# A minibinder against a GreA/GreB family elongation factor

The surface that this 70-residue minibinder covers belongs to a GreA/GreB family elongation factor from Alcanivoracaceae. Strands, loops and a helical segment form a patch rich in phenylalanine and leucine, accompanied by acidic side chains and exposed backbone groups.

Target sequence: MVRKYAVRNPCCFPPGPGEISAVLGKLEALNHADGEPRASVGTIVRMEDLLSGEQGFFQLVWPDDAAPEQDRLSILSPLGAALLGARCGDEVTVTLFGCRCDFRVLALREARPPEDSAVPS

Starting binder: SEAAEREYDRFIAEMTALAREVAREPSDEGFNRLRREARRRWRKLSEPVRERTSPFEAFIIAIHRALAEQ

Predicted starting complex, target first:
């Protein structure tokens, strides 16, 4: 019986050491990757919610640049961490508050500076 | 514009409040309700705000903001 996987494991901020370590491992792998483009820091990801069919865009950013309300997701956030390293066509599963969400990566765009959002400076 | 910015902020704040309610007792049904509310509320937004965001983006943003407030 599962007891404390709970409510907060996939949902907590800030991320724990294990979550940070996993992201660092993905970043390391991206530095050595050859072949198909993969989502990395700065990548704008177009994706689809497989349950509703709704689509949207998010930019992966370093944690200090996170601004969810401007569609900038930290690579340490649950969705950001799951998208890191994904290829176009991949299905990505994220657990949010203990509930499974399935998404598909539809397109990846080359990295843009965070200043492309509405905040100058 | 400032009016559109305020409308957007209100929409996101309301969606975040709903996400916090769902987070108290998470379930697939609660998440589906949050998805439906995102679309229903988004359709009522002014055109500048509808062009800025989507029901999917609002759903994800609200959840991540609720997570950050835990």
């Amino acid at each position: 019986m599962v007891r404390k996987y709970a409510v907060r494991n996939p949902c907590c901020f800030p991320p724990g050491p294990g979550e940070i370590s996993a992201v660092l491992g993905k970043l390391e792998a991206l530095n050595h990757a050859d072949g198909e483009p993969r989502a990395s820091v700065g990548t704008i990801v177009r994706m689809e919610d497989l349950l509703s069919g709704e689509q949207g865009f998010f930019q992966l950013v370093w944690p200090d640049d996170a601004a969810p309300e401007q569609d900038r997701l930290s690579i340490l956030s649950p969705l950001g961490a799951a998208l890191l390293g994904a290829r176009c066509g991949d299905e990505v599963t994220v657990t949010l508050f203990g509930c499974r969400c399935d998404f598909r990566v539809l397109a990846l765009r080359e990295a843009r500076p965070p200043e492309d959002s509405a905040v100058p400076s | 514009s400032e009016a559109a910015e305020r409308e957007y902020d209100r929409f996101i704040a309301e969606m975040t409040a709903l996400a916090r309610e769902v987070a108290r007792e998470p379930s697939d049904e609660g998440f589906n309700r949050l998805r439906r509310e995102a679309r229903r509320r988004w359709r009522k937004l002014s055109e500048p705000v509808r062009e800025r965001t989507s029901p999917f983006e609002a759903f994800i943003i609200a959840i991540h903001r609720a997570l950050a407030e835990q």

The binder lays its fourth helix across this patch, with support from its second. All structures and binding changes described here are computational predictions, not measurements. Each round makes one edit to the binder and compares it with the reference, the best design so far.

1. Phe56Leu shrinks a fourth-helix residue whose ring lies against target Met47, Asp49, Glu54, Gln55, Gly56, Phe58 and Phe103. The predicted verdict on binding is much worse. The variant has no reliable placement on the target, suggesting that leucine, though hydrophobic, cannot replace the broad aromatic face.

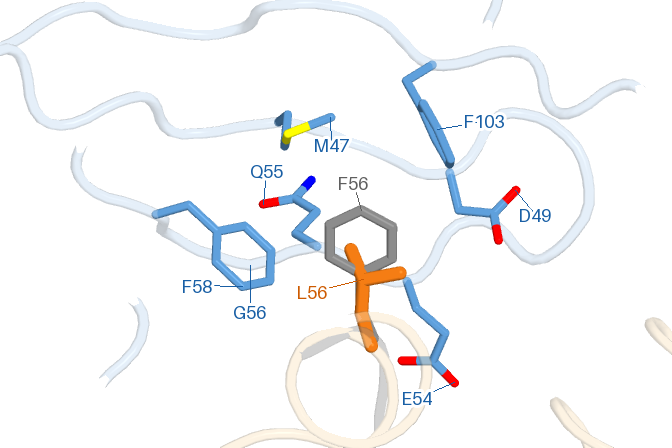
Phe56Leu laid onto the earlier pose, with the old side chain gray, the new one orange, and target residues, including Met47, Phe58 and Phe103, blue. Throughout, dashed lines are the polar contacts of just the one model drawn; the discussion ignores those that don't recur across predictions.

2. Ala68Ser adds a hydroxyl late in the fourth helix, where alanine grazes target Phe13. Per the model, binding moves neither up nor down appreciably, and the reference stands. Serine rests more fully against Phe13, but this peripheral contact seems to be worth little.

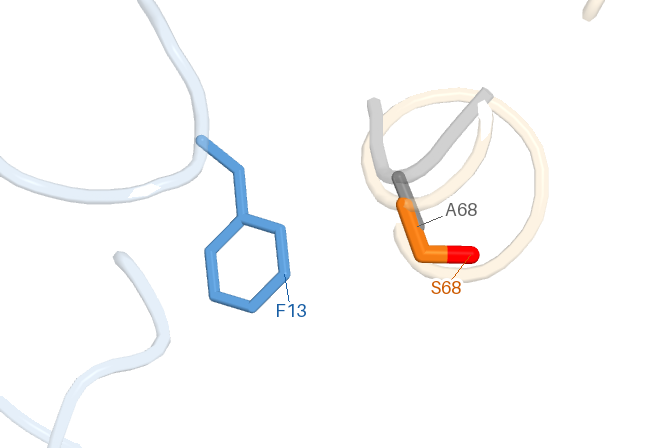
Ala68Ser beside target Phe13.

3. Phe56Asn puts a small amide in place of the ring that meets target Met47, Phe58 and Phe103. Computed against the reference, the outcome is strongly negative for binding. No dependable pose emerges, probably because asparagine supplies neither the bulk nor the nonpolar surface of phenylalanine.

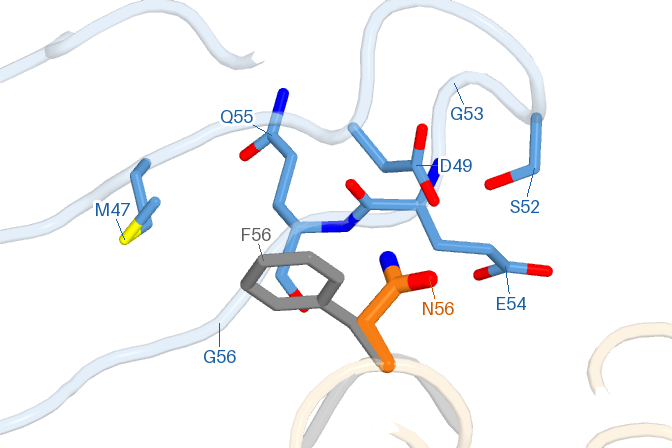
Phe56Asn laid onto the earlier pose, near target Met47, Asp49 and Glu54.

4. Phe31Lys replaces a second-helix ring that touches target Leu96, Phe97, Cys99 and Cys101. Carrying this edit, the modelled complex appears far less stable than the reference. Lysine keeps both cysteine contacts and hydrogen-bonds to the target backbone at Cys99 and Arg100, but leaves Leu96 and Phe97. The lost packing apparently outweighs these bonds, even though binder Ala19 and Val22 now reach Phe97.

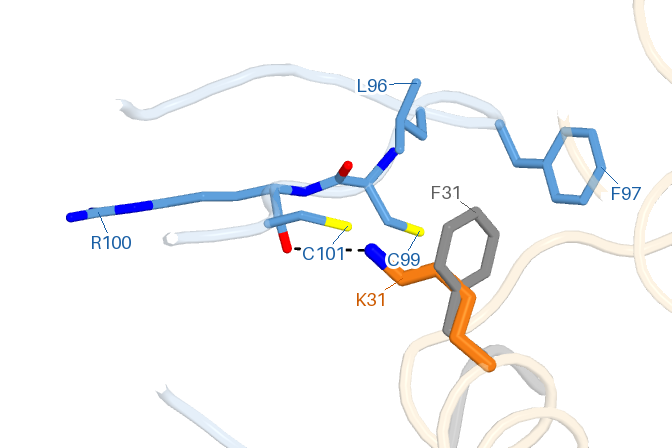
Phe31Lys with target Leu96, Phe97, Cys99, Arg100 and Cys101.

5. Arg52Gly removes a third-helix side chain that only brushes target Glu69 and Asp71. With glycine present, the binder's hold is expected to tighten, and the variant becomes the reference. Glycine makes no lasting target contact, and binder Tyr8 stops packing against Glu69, so the contacts do not explain the gain.

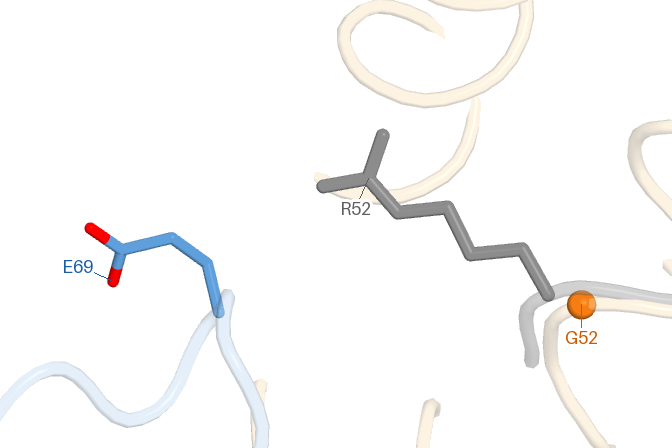
Arg52Gly near target Glu69.

6. Ile61Phe enlarges a fourth-helix residue seated against target Phe58, Pro68 and Glu69. Predicted binding deteriorates. The ring keeps Pro68 and Glu69 but loses Phe58. Nearby, binder Tyr8 loses its hydrogen bond to the Glu69 backbone, binder Ile60 parts from target Phe103, and binder Phe56 shifts its contacts. The larger side chain may be displacing its neighbours.

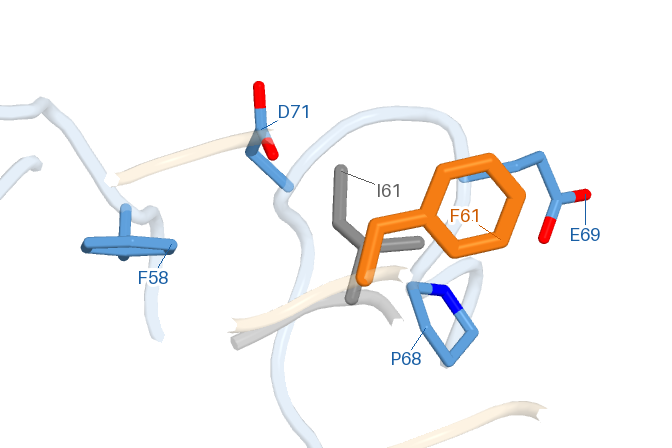
Ile61Phe among target Phe58, Pro68, Glu69 and Asp71.

7. His64Tyr changes a fourth-helix ring that, in the reference, touches target Phe13 and Leu73. The computed verdict is improved binding, and the edit is carried forward with Gly52. Tyrosine adds packing with target Pro68, Ser77, Pro78 and Leu79, and hydrogen-bonds to Ser77 and the Leu79 backbone. Binder Arg65 also gains a salt bridge to target Glu69. A longer ring with a polar tip plausibly suits this mixed surface.

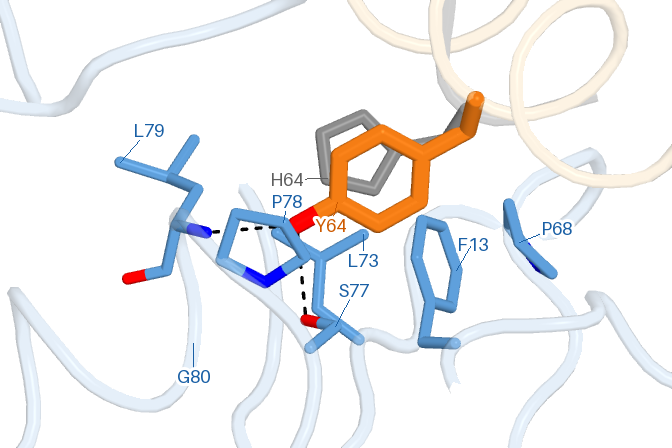
His64Tyr with target Phe13, Pro68, Leu73, Ser77, Pro78 and Leu79.

8. Phe31Ser puts a small polar residue where the ring spans target Leu96, Phe97, Cys99 and Cys101. Per the model, binding moves sharply downward. Serine barely reaches Cys99, and binder Ser54 loses its hydrogen bond to the target Gln55 backbone. As with lysine, binder Ala19 and Val22 meet Phe97, but seemingly cannot make up for the missing ring.

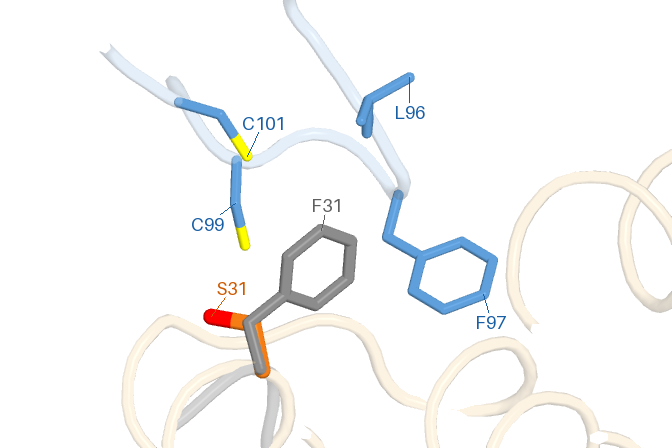
Phe31Ser with target Leu96, Phe97, Cys99 and Cys101.

9. Asn32Arg lengthens a second-helix residue in marginal contact with target Leu51. The computed outcome is essentially flat for binding, so asparagine stays. Arginine leans on Leu51 but forms no salt bridge with the target, which may be why its charge adds nothing.

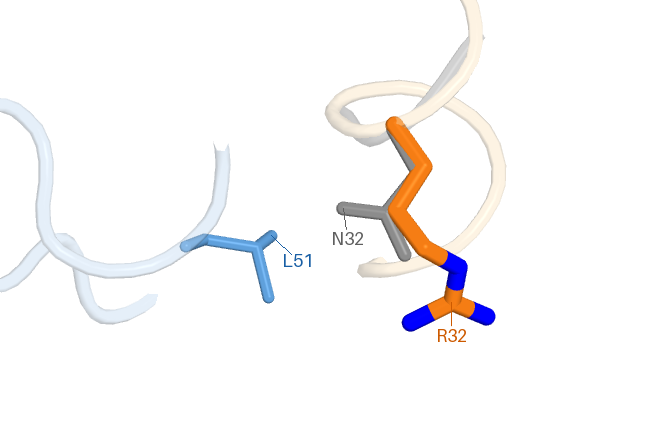
Asn32Arg beside target Leu51.

10. Ile63Trp introduces a bulky ring where the fourth helix meets target Leu96 and Phe97. With this edit, the predicted complex appears much less stable than the reference. Tryptophan touches the same residues, so the contacts alone do not account for the drop. Crowding is one possibility.

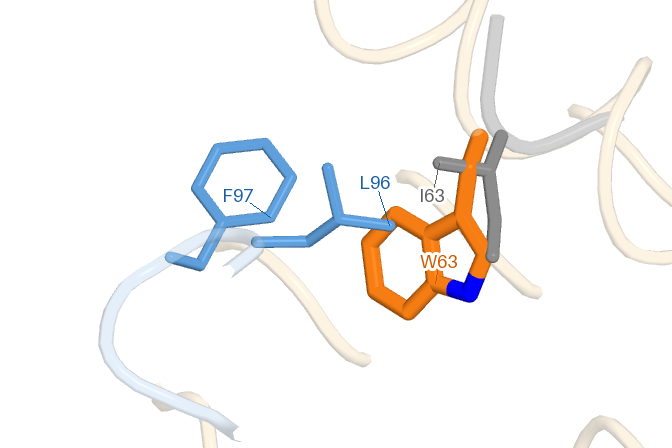
Ile63Trp against target Leu96 and Phe97.

11. Phe56Asp places a carboxylate where the ring contacts both hydrophobic target residues and the acidic Asp49 and Glu54. With aspartate present, the hold is predicted to loosen greatly, and no trustworthy pose is found. Charge repulsion may contribute, but the leucine and asparagine results point to loss of the ring as the shared cause.

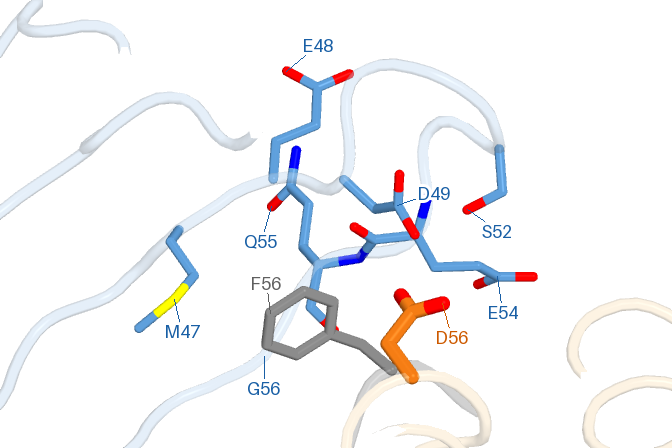
Phe56Asp laid onto the earlier pose, near target Met47, Glu48, Asp49 and Glu54.

12. Ile63Arg brings a long, charged side chain to the position touching target Leu96 and Phe97. Modelled binding deteriorates severely, and the binder's placement becomes uncertain. Taken with the tryptophan result, this suggests a site suited to a compact hydrophobic residue.

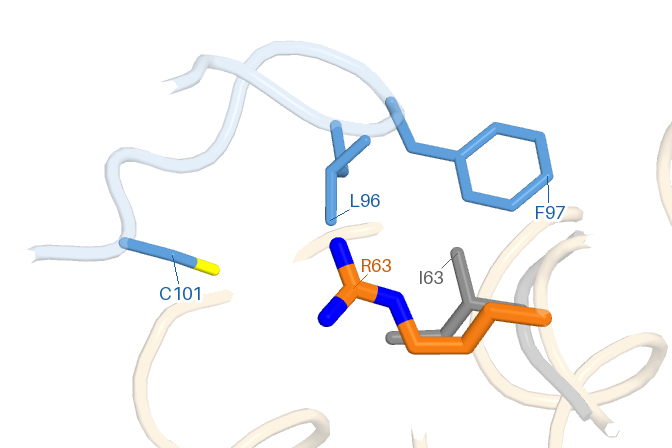
Ile63Arg laid onto the earlier pose, near target Leu96, Phe97 and Cys101.

13. Ser27Val alters a loop residue, just before the second helix, that lightly touches target Cys99. The predicted verdict is much worse binding. Valine touches Cys99 just as lightly, while binder Ile61 loses target Phe58 and binder Arg35 gains packing with target Asp49. These small shifts do not explain so large a fall; serine may help set the start of the helix.

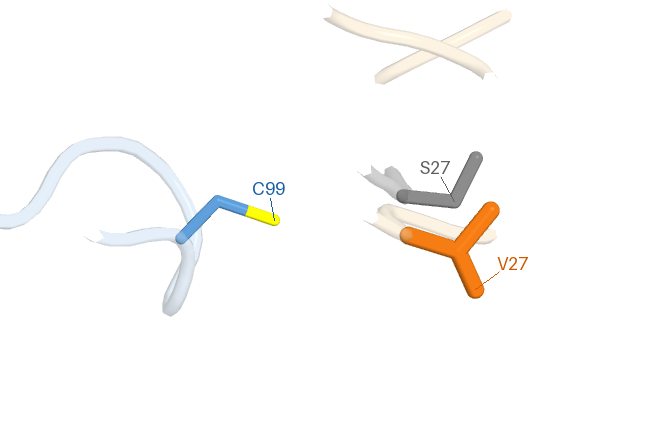
Ser27Val near target Cys99.

14. Ile60Arg replaces a fourth-helix residue nestled among target Phe58, Leu79 and Phe103. Per the model, binding moves steeply downward. No reliable pose results, probably because this hydrophobic cluster accommodates neither the length nor the charge of arginine.

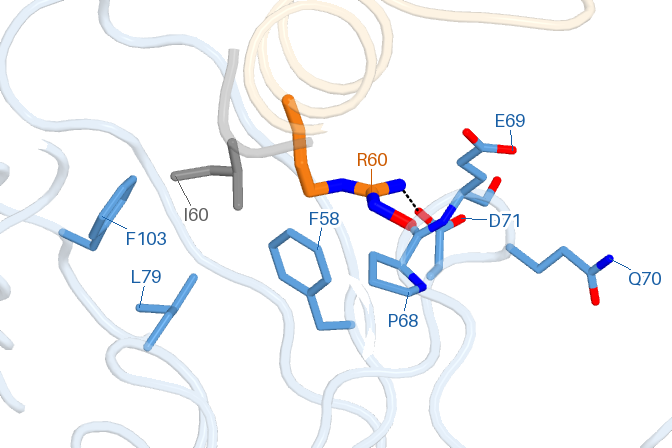
Ile60Arg with target Phe58, Asp71, Leu79 and Phe103.

15. Arg35Phe exchanges a second-helix residue that forms a salt bridge with target Asp49 and lies along target Leu51. The computed outcome is strongly negative for binding, with no well-defined complex. Phenylalanine could offer Leu51 a nonpolar surface but cannot pair with a carboxylate, so the salt bridge is likely the important loss.

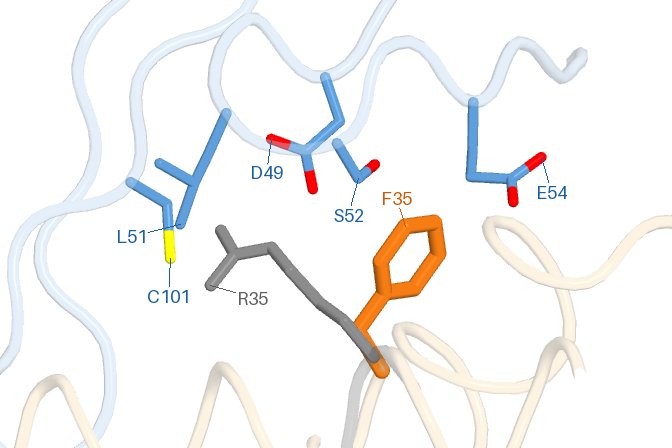
Arg35Phe laid onto the earlier pose, near target Asp49, Leu51 and Glu54.

16. Glu57Asn shortens and neutralizes a fourth-helix residue that touches target Gly56, Phe58 and the like-charged Asp71, and hydrogen-bonds to the backbone of target Phe57. Carrying this edit, the modelled complex appears more stable, and it becomes the reference. Asparagine keeps the backbone bond and the Phe58 contact, and now hydrogen-bonds to Asp71. The gain probably comes from turning a repulsion into an attraction.

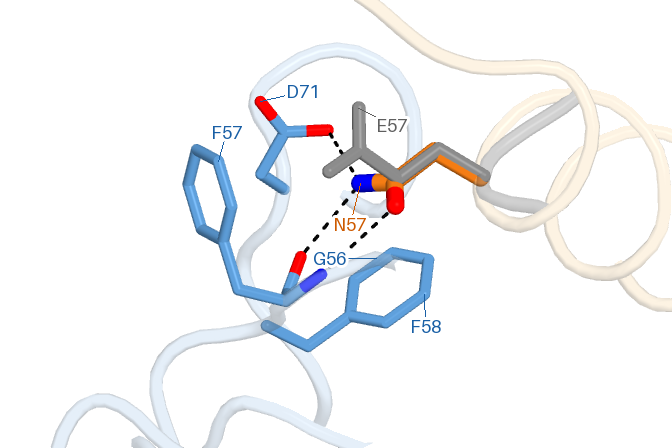
Glu57Asn with target Gly56, Phe57, Phe58 and Asp71.

17. Tyr64His restores the starting residue where tyrosine packs broadly and hydrogen-bonds to target Ser77 and the Leu79 backbone. With histidine present, the hold is expected to stay about the same, and the reference keeps tyrosine. Histidine retains only target Leu73, while binder Leu67 gains target Pro78 and binder Phe59 loses target Cys101. The contacts do not explain the contrast with round 7; tyrosine's advantage may be modest or depend on the surrounding sequence, which now includes Asn57.

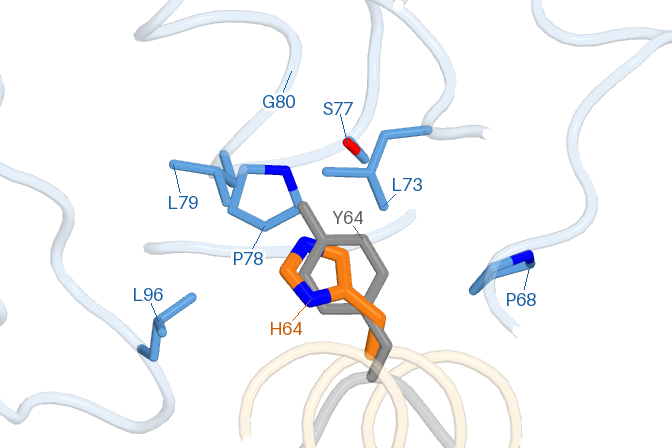
Tyr64His with target Pro68, Leu73, Ser77, Pro78 and Leu79.

18. Ala66Glu adds a charge to a fourth-helix position resting on target Phe97. Predicted binding remains comparable, and alanine is kept. Glutamate maintains the Phe97 contact, perhaps using its methylene groups while the carboxylate faces solvent.

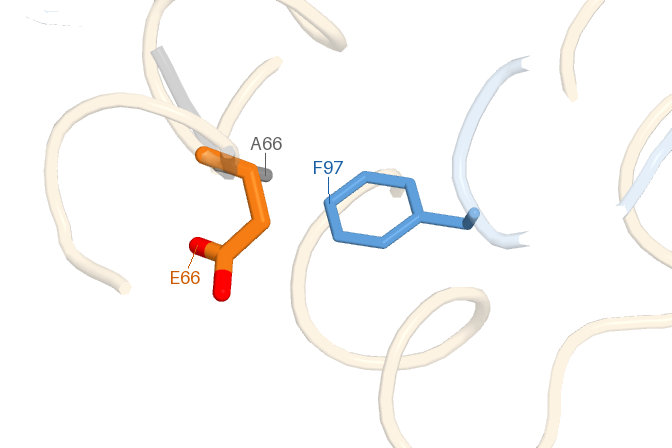
Ala66Glu beside target Phe97.

The best design overall is the reference set in round 16. It carries Arg52Gly, Glu57Asn and His64Tyr, has a confidently modelled interface, and is predicted to bind far better than the start.

Final binder: SEAAEREYDRFIAEMTALAREVAREPSDEGFNRLRREARRRWRKLSEPVREGTSPFNAFIIAIYRALAEQ

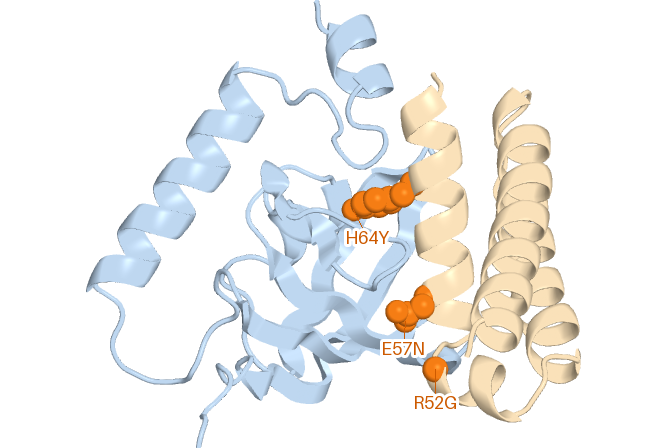
The final complex, with the target pale blue, the binder pale orange, and the Arg52Gly, Glu57Asn and His64Tyr positions as orange spheres.

Against this target, the predictions favor a closely fitted hydrophobic core. On the binder, that means phenylalanine at 56 against the target's strands, phenylalanine at 31 and a compact isoleucine at 63 against target Leu96 and Phe97, and isoleucines at 60 and 61 beside target Phe58. Around the core, they favor binder Arg35 paired with target Asp49, and a neutral hydrogen-bonding residue at 57 facing target Asp71. Tyrosine suits binder position 64, though its edge over histidine is uncertain. Binder Gly52 and Ser27 are preferred for reasons the contacts leave open, while positions 32, 66 and 68 tolerate the edits tried. The predictions argue against removing the core rings, enlarging or charging the core isoleucines, giving up the Arg35 salt bridge, and placing an acid next to target Asp71.